The target is a PadR-like family transcriptional regulator from Maricaulaceae, and the binder is a nanobody.

Target sequence: MNLDSWKSQMRKGAAEFAVLSALRDGELYGVELVARLTGADSVGLSEGTVYPLLRRLQSDGRLQARWEVNDNAPPRKYYSLTKAGREAVDGMAGFWSEFQTQLNLIVRA

Starting nanobody: EVQLVESGGGLVQAGGSLRLSCAASGFTFSDYDFGWYRQAPGKQRVVVASIGFDGTTDYANSVKGRFTISRDNAKNTVYLQMNSLKPEDTAVYYCARFWDGGYETRVSWGQGTQVTVSS

Modelled complex:
Amino acid sequence: MNLDSWKSQMRKGAAEFAVLSALRDGELYGVELVARLTGADSVGLSEGTVYPLLRRLQSDGRLQARWEVNDNAPPRKYYSLTKAGREAVDGMAGFWSEFQTQLNLIVRA
Amino acid sequence: EVQLVESGGGLVQAGGSLRLSCAASGFTFSDYDFGWYRQAPGKQRVVVASIGFDGTTDYANSVKGRFTISRDNAKNTVYLQMNSLKPEDTAVYYCARFWDGGYETRVSWGQGTQVTVSS
């Protein structure tokens, strides 16, 4: 496995956690959410990964989405966590904390 | 080719009801979100209701409690049930498919159907 393939697998493994974590503090406009995850100073996911993942998470009941319906504004799609999504990201955060601590002991040794 | 064809408009007395239909073709219907917009004479086209691919709905305050958006994935059709109609509901109503690929939100439109509510 080359380095680029390894990086891709790492990003795919973390993608769901990254999406759910970005929404912990509240609802986000979809374009901004995707930009946070795909930008140069980010986890480096692709749009081809993020958009299908958003749909799957919404279908699985971990995200909900709404189109902003206003008399004076163009439509915007907003995403937020459901109760199930919040429970999932809390569990993932706990695991991630333990995992990174143990891995860092090996990597820095 | 993406096509959205609205029907069910007409003339109705205030307090009456109409049901609009939007027949969709040229794409995988169940994958998309939809909405109904309206444009009154001399006004901007504004969204009045939306429905997600998962069935989640939202409404403009001016129609909440009176209008109901729904979808039938087997018939590739979106509906707008309009009850307790008022003269201010008079407008051309448009069915819209929402698309948010990449960093942009796009809307595909139907041709529109006229609703006229007389006092």
């Amino acid at each position: 496995m080359n380095l680029d393939s390894w990086k891709s697998q790492m990003r795919k493994g973390a993608a769901e956690f990254a999406v759910l974590s970005a929404l912990r503090d509240g609802e986000l406009y979809g374009v901004e959410l995707v930009a946070r995850l795909t930008g140069a100073d980010s986890v480096g996911l692709s749009e081809g990964t993020v958009y299908p993942l958003l749909r799957r998470l919404q279908s699985d009941g971990r995200l909900q989405a709404r189109w902003e319906v206003n008399d004076n504004a163009p439509p915007r799609k907003y995403y937020s966590l459901t109760k199930a999504g919040r429970e999932a990201v809390d569990g993932m955060a706990g695991f991630w904390s333990e995992f990174q601590t143990q891995l860092n002991l090996i990597v820095r040794a | 080719e993406v096509q959205l064809v609205e029907s069910g408009g007409g003339l109705v007395q205030a307090g009456g009801s109409l049901r609009l239909s939007c027949a969709a073709s040229g794409f995988t219907f169940s994958d998309y979100d939809f909405g109904w917009y309206r444009q009154a004479p001399g006004k901007q086209r504004v969204v009045v209701a939306s429905i997600g691919f998962d069935g989640t709905t939202d409404y403009a305050n001016s129609v909440k409690g009176r209008f109901t958006i729904s979808r039938d994935n087997a018939k590739n059709t979106v509906y707008l049930q309009m009850n307790s109609l008022k003269p201010e509901d008079t407008a051309v109503y448009y069915c819209a498919r929402f698309w948010d690929g990449g960093y942009e939100t796009r809307v595909s439109w139907g041709q529109g159907t006229q609703v006229t509510v007389s006092s």

The site spans helices bearing Val31, Tyr51, Arg55 and Gln58, strands bearing Trp67, Lys77 and Tyr79, and a loop bearing Val69 and Pro75. Numbering runs sequentially along each chain, without an antibody scheme. All structures and binding outcomes here are computed predictions, not laboratory measurements. Each variant changes the nanobody and is compared with the incumbent, the best design so far.

## Variant 1: position 33

The Asp33→Val variant's engagement with the target is predicted to fade. In CDR1, Asp33 forms a salt bridge with target Lys77 and a hydrogen bond with Trp67. Valine's side chain can make neither, which may explain why the variant has no reliable pose. Aspartate stays.

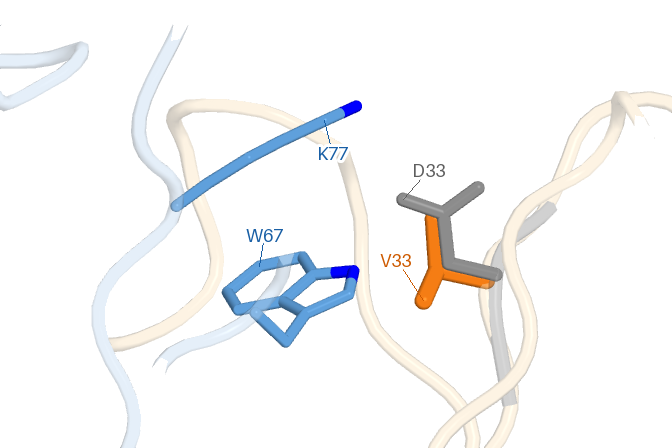
Asp33→Val overlaid on the incumbent's pose near Trp67 and Lys77, with the old side chain gray, the new one orange and target residues blue. Each close-up shows one of several predicted models, with close polar atoms joined by dashes; the text counts only contacts that most of the models share.

## Variant 2: position 53

Phe53→Tyr is expected to make no difference to binding. In CDR2, phenylalanine lies against target Arg55 and Gln58. Tyrosine leaves Arg55 and hydrogen-bonds to the backbone of Gln58 and Ser59, but the pose shifts and binder Asp54 loses its bond to Gln58. Gains and losses seem to cancel, and the incumbent stands.

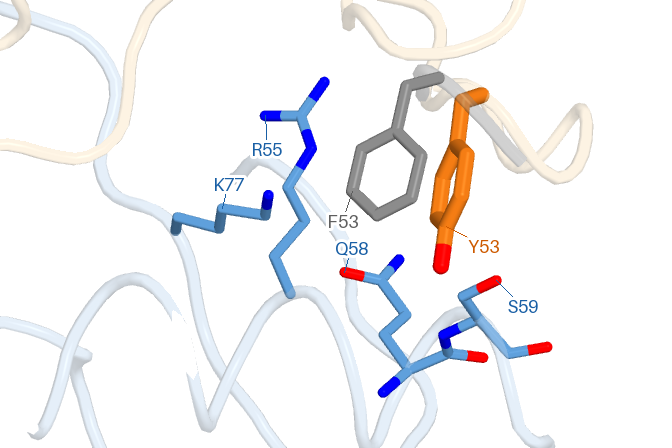
Phe53→Tyr beside target Arg55, Gln58 and Ser59.

## Variant 3: positions 33 and 54

Under Asp33→Leu and Asp54→Leu, predicted affinity moves downward, and no dependable pose emerges. Leucines cannot reproduce the aspartates' polar links to target Trp67, Lys77 and Gln58, a plausible cause. Neither change is kept.

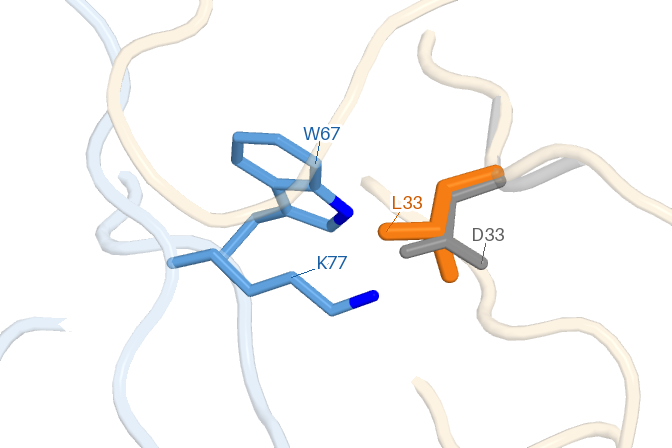
Asp33→Leu overlaid on the incumbent's pose near target Trp67 and Lys77.

## Variant 4: positions 53 and 103

With Phe53→Tyr and Tyr103→Trp, modelled engagement weakens. Tyr103 in CDR3 touches target Val31, whereas the variant's placement is uncertain. Since Tyr53 alone is neutral, suspicion falls on the bulky tryptophan or the combination. Both are dropped.

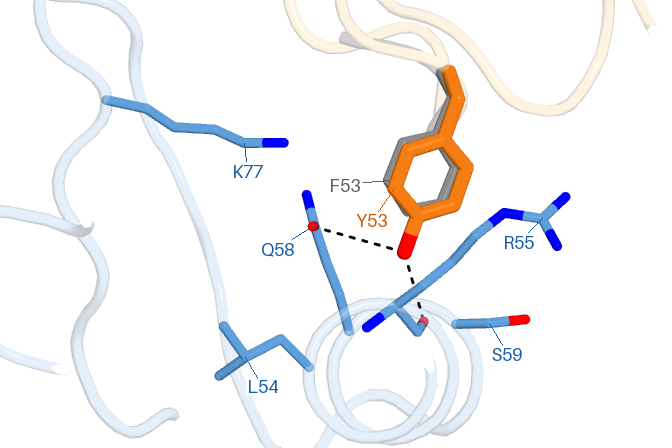
Phe53→Tyr among target Leu54, Arg55, Gln58 and Ser59.

## Variant 5: positions 58 and 59

Asp58→Tyr with Tyr59→Trp is predicted to impair binding. Binder Asp58 rests on target Val69, which Tyr59 only grazes. The larger rings may fit poorly, but without a trustworthy pose the cause stays open. The incumbent remains.

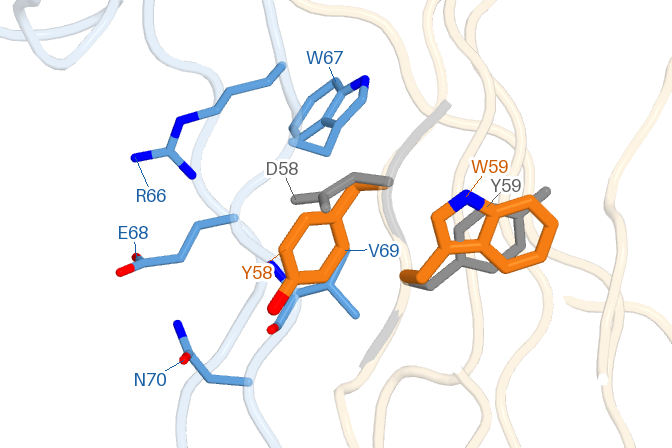
Asp58→Tyr and Tyr59→Trp overlaid on the incumbent's pose along target Arg66 to Asn70.

## Variant 6: positions 58 and 100

Under Asp58→Trp and Asp100→Gln, predicted affinity hardly moves. Tryptophan preserves the contact with target Val69. Glutamine trades a salt bridge to Lys77 and a backbone hydrogen bond to Tyr51 for packing against Gly30, Val31 and Tyr51, perhaps an even exchange. Neither is adopted.

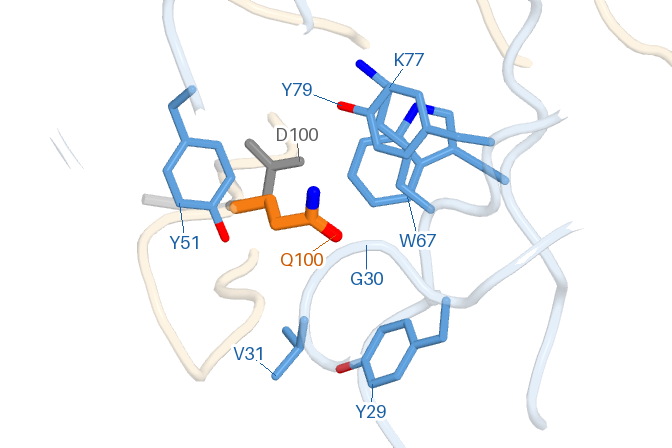
Asp100→Gln near target Gly30, Val31, Tyr51 and Lys77.

## Variant 7: position 103

The Tyr103→Phe variant's engagement is expected to remain steady. The ring touches target Glu47 instead of Val31, suggesting that the hydroxyl matters little in this design. Tyrosine stays.

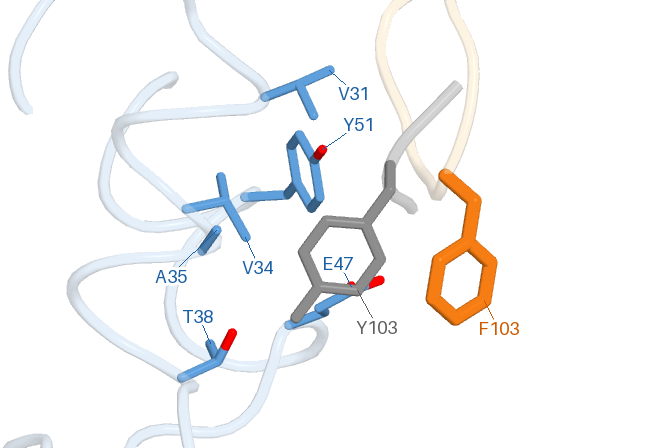
Tyr103→Phe near target Val31 and Glu47.

## Variant 8: position 100

Asp100→Glu is predicted to improve binding greatly. Aspartate's salt bridge to target Lys77 and backbone bond to Tyr51 give way to packing against Tyr51, Lys77 and Tyr79, plus a hydrogen bond to Tyr79. Nearby, the backbone of binder Gly102 switches its bond from Tyr51 to Glu47, and that of Tyr103 takes up Tyr51. One extra methylene apparently lets the acid reach a new partner while CDR3 resettles. This becomes the incumbent.

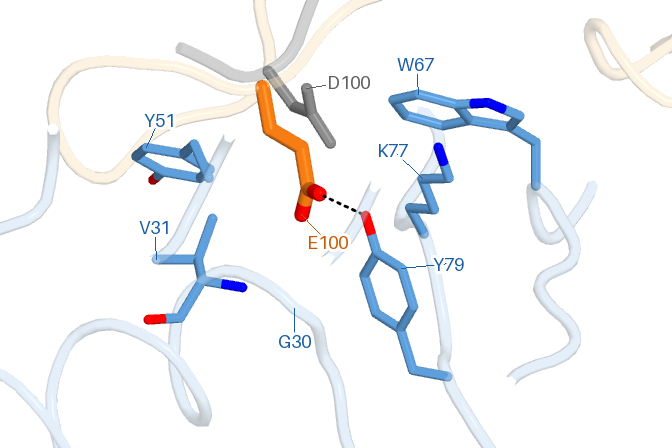
Asp100→Glu among target Tyr51, Lys77 and Tyr79.

## Variant 9: positions 31 and 53

Under Asp31→Ser and Phe53→Tyr, modelled affinity falls. Serine keeps the backbone bond to target Arg55 but loses the salt bridge and packing. Tyrosine also leaves Arg55, bonding to the Ser59 backbone, and binder Asp54 again loses its bond to Gln58. A looser hold on Arg55 may be responsible. Both are discarded.

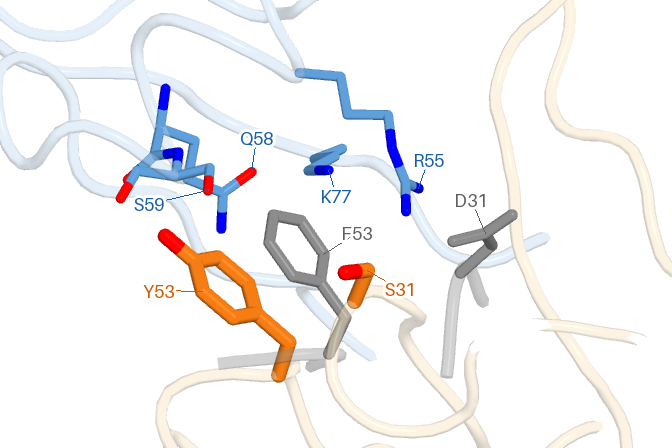
Phe53→Tyr and Asp31→Ser near target Arg55, Gln58 and Ser59.

## Variant 10: positions 50 and 98

With Ser50→Asn and Phe98→Met, computed engagement intensifies. Asparagine packs against target Trp67, where serine bonds to the backbone. Methionine retains phenylalanine's contact with Trp67 but not with Pro75, and binder Tyr103 loses its bond to Tyr51. The fit around Trp67 may be better, though the contacts do not clearly explain the gain. Both changes carry forward.

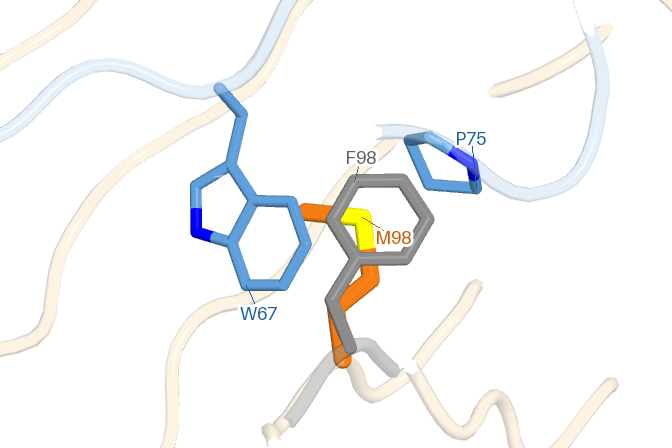
Phe98→Met beside target Trp67 and Pro75.

## Variant 11: positions 53 and 58

Phe53→Trp with Asp58→Asn is expected to improve binding. Tryptophan lays a broader ring on the same target residues, Arg55, Gln58 and Ser59. Binder Asn58 still touches Val69, and both it and Asn50 now hydrogen-bond to the Trp67 backbone. Either the ring or the amide bonds could account for the gain, and the pair joins the incumbent.

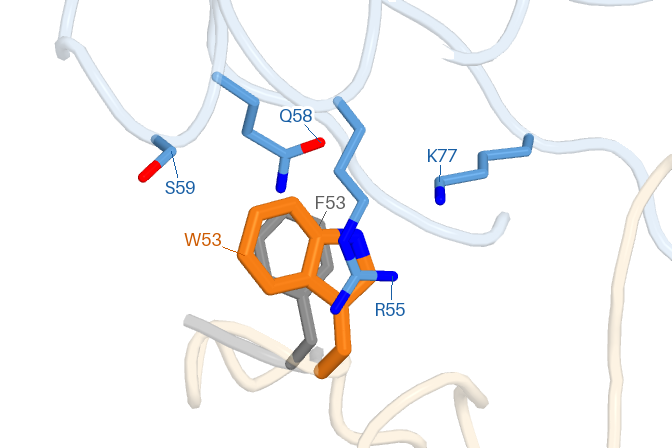
Phe53→Trp beside target Arg55, Gln58 and Ser59.

## Variant 12: positions 100 and 107

Under Glu100→Pro and Val107→Lys, expected affinity drops sharply, leaving no credible pose. In the incumbent, Glu100 bonds to target Tyr79 and the Val31 backbone, while Val107 rests on Pro75. Proline removes the acid and constrains the loop, and lysine brings charge to a nonpolar contact. Either could be costly, and neither is kept.

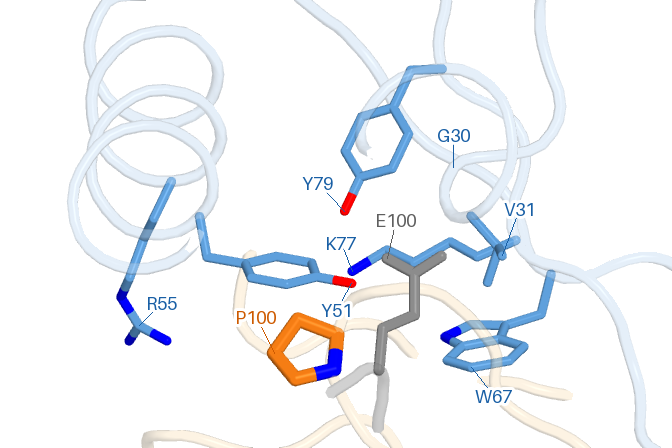
Glu100→Pro overlaid on the incumbent's pose near target Val31, Tyr51, Lys77 and Tyr79.

## Variant 13: positions 30 and 105

With Ser30→Gln and Thr105→Leu, predicted engagement fades. Binder position 30 only brushes target Arg55 either way. Leucine still meets Trp67 and Pro75 but lacks threonine's hydrogen bond to the Pro75 backbone, and binder Asn50 loses its bond to Trp67. Nonpolar bulk seems a poor substitute for these bonds. The incumbent holds.

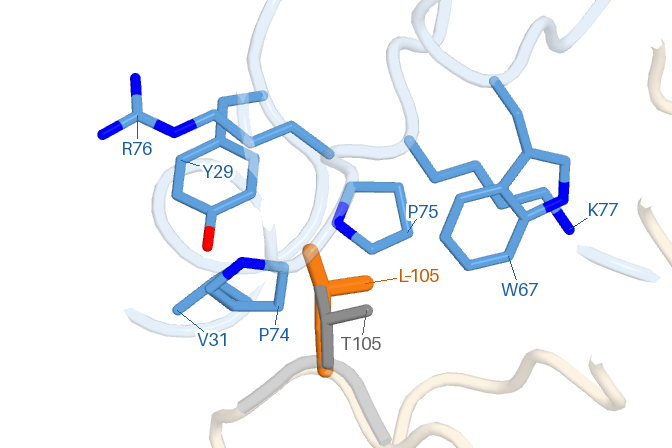
Thr105→Leu near target Trp67, Pro74, Pro75 and Arg76.

## Variant 14: positions 98 and 99

Met98→Ile with Trp99→Lys is predicted to impair binding severely. Isoleucine keeps contact with target Trp67 and Pro75, and lysine reaches Tyr51, whereas tryptophan merely skims Trp67. Although other contacts form, binder Asp33 and Asn50 lose hydrogen bonds to Trp67, and Glu100 loses one to Val31. The original pair may support the shape of CDR3, and it stays.

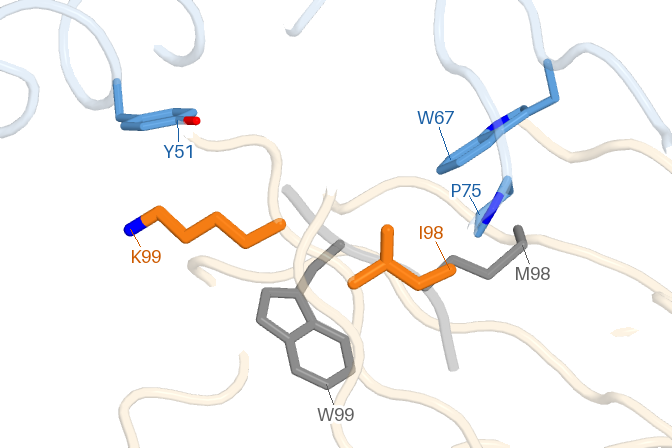
Met98→Ile and Trp99→Lys near target Tyr51, Trp67 and Pro75.

## Variant 15: position 58

Under Asn58→Met, computed affinity is essentially unmoved. Packing against target Arg66 replaces the Val69 contact and the bond to the Trp67 backbone, so that bond appears replaceable. Asparagine remains.

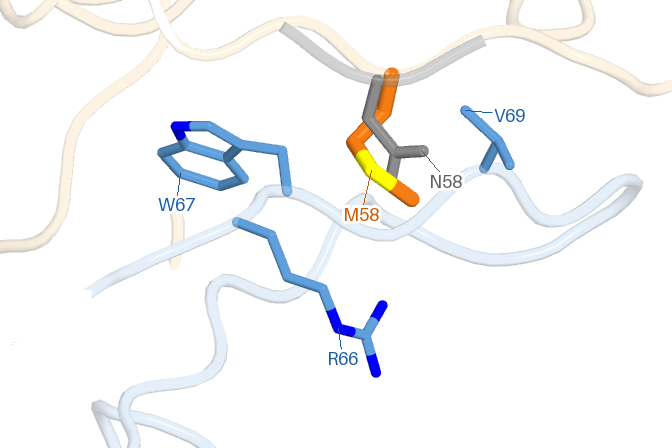
Asn58→Met beside target Arg66, Trp67 and Val69.

## Variant 16: positions 53 and 105

With Trp53→Gln and Thr105→Trp, modelled engagement fades markedly. Glutamine hydrogen-bonds to target Gln58 and the Arg55 backbone but gives up packing against Arg55 and Ser59. Trp105 retains threonine's neighbors without its bond to Pro75. Binder Asp31, Asp54 and Glu100 also lose hydrogen bonds, suggesting a widespread disturbance. Both changes are dropped.

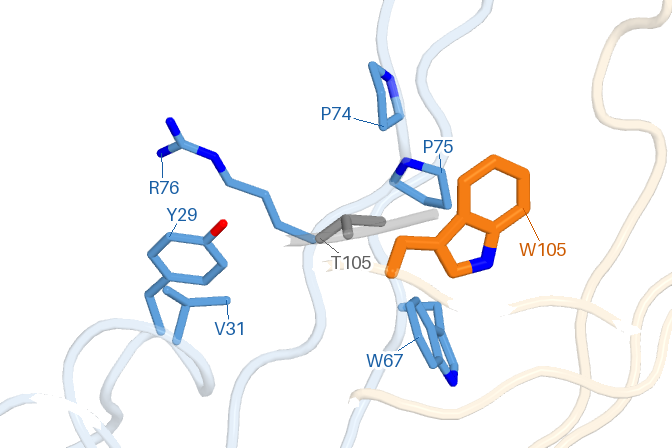
Thr105→Trp near target Trp67, Pro74 and Pro75.

## Variant 17: position 104

Glu104→Gly is expected to leave binding unchanged. Both residues make only glancing contact with target Val31, which may explain the tolerance, although binder Glu100 and Tyr103 shed some contacts. The incumbent is retained.

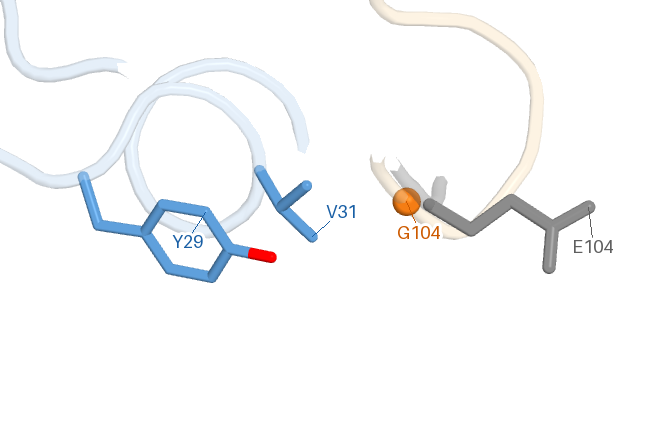
Glu104→Gly near target Tyr29 and Val31.

## Variant 18: positions 30 and 103

Under Ser30→Tyr and Tyr103→Lys, predicted affinity stays level. Lysine surrenders tyrosine's packing against target Val34, Ala35 and Glu47 and its hydrogen bond to Thr38. Binder Tyr30 gains packing and a backbone bond with Arg55, possibly compensating. Neither is carried forward.

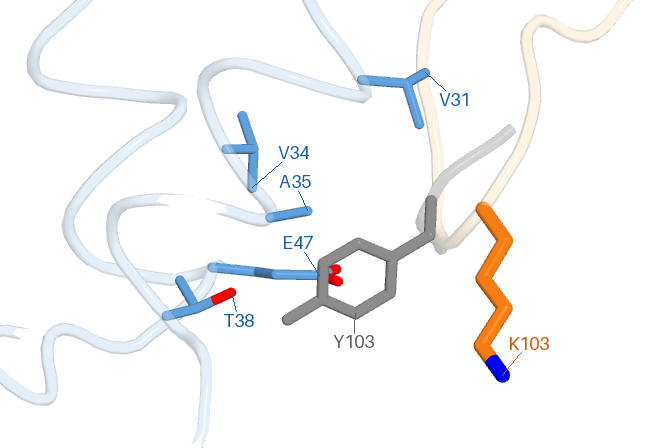
Tyr103→Lys near target Val34, Ala35, Thr38 and Glu47.

## The resulting design

The best design is variant 11, which carries Ser50→Asn, Phe53→Trp, Asp58→Asn, Phe98→Met and Asp100→Glu. It is predicted to bind far better than the start, with a confidently modelled interface.

Final nanobody: EVQLVESGGGLVQAGGSLRLSCAASGFTFSDYDFGWYRQAPGKQRVVVANIGWDGTTNYANSVKGRFTISRDNAKNTVYLQMNSLKPEDTAVYYCARMWEGGYETRVSWGQGTQVTVSS

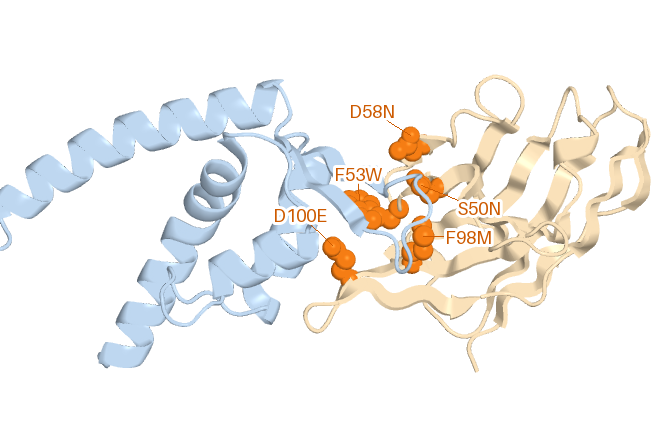
The final complex, with the target pale blue, the binder pale orange and side chains that differ from the start as orange spheres.

## What this target wants

The predictions favor well-placed acids on the binder. The clearest case is Glu100, long enough to reach target Tyr79, joined by Asp33 facing Lys77 and Trp67 and Asp31 facing Arg55. They also favor a broad aromatic ring at binder position 53, over target Arg55 to Ser59, with Asp54 bonding to Gln58. Around target Trp67, they favor amides at binder positions 50 and 58, flexible Met98 and small, polar Thr105, though these preferences, like that for Trp53, rest on paired changes.

Binder positions 58, 103 and 104 tolerate some substitution. The changes to avoid, by these predictions, are nonpolar replacements for Asp33 and the combinations that put proline at 100, bulk at 105, or isoleucine and lysine at 98 and 99.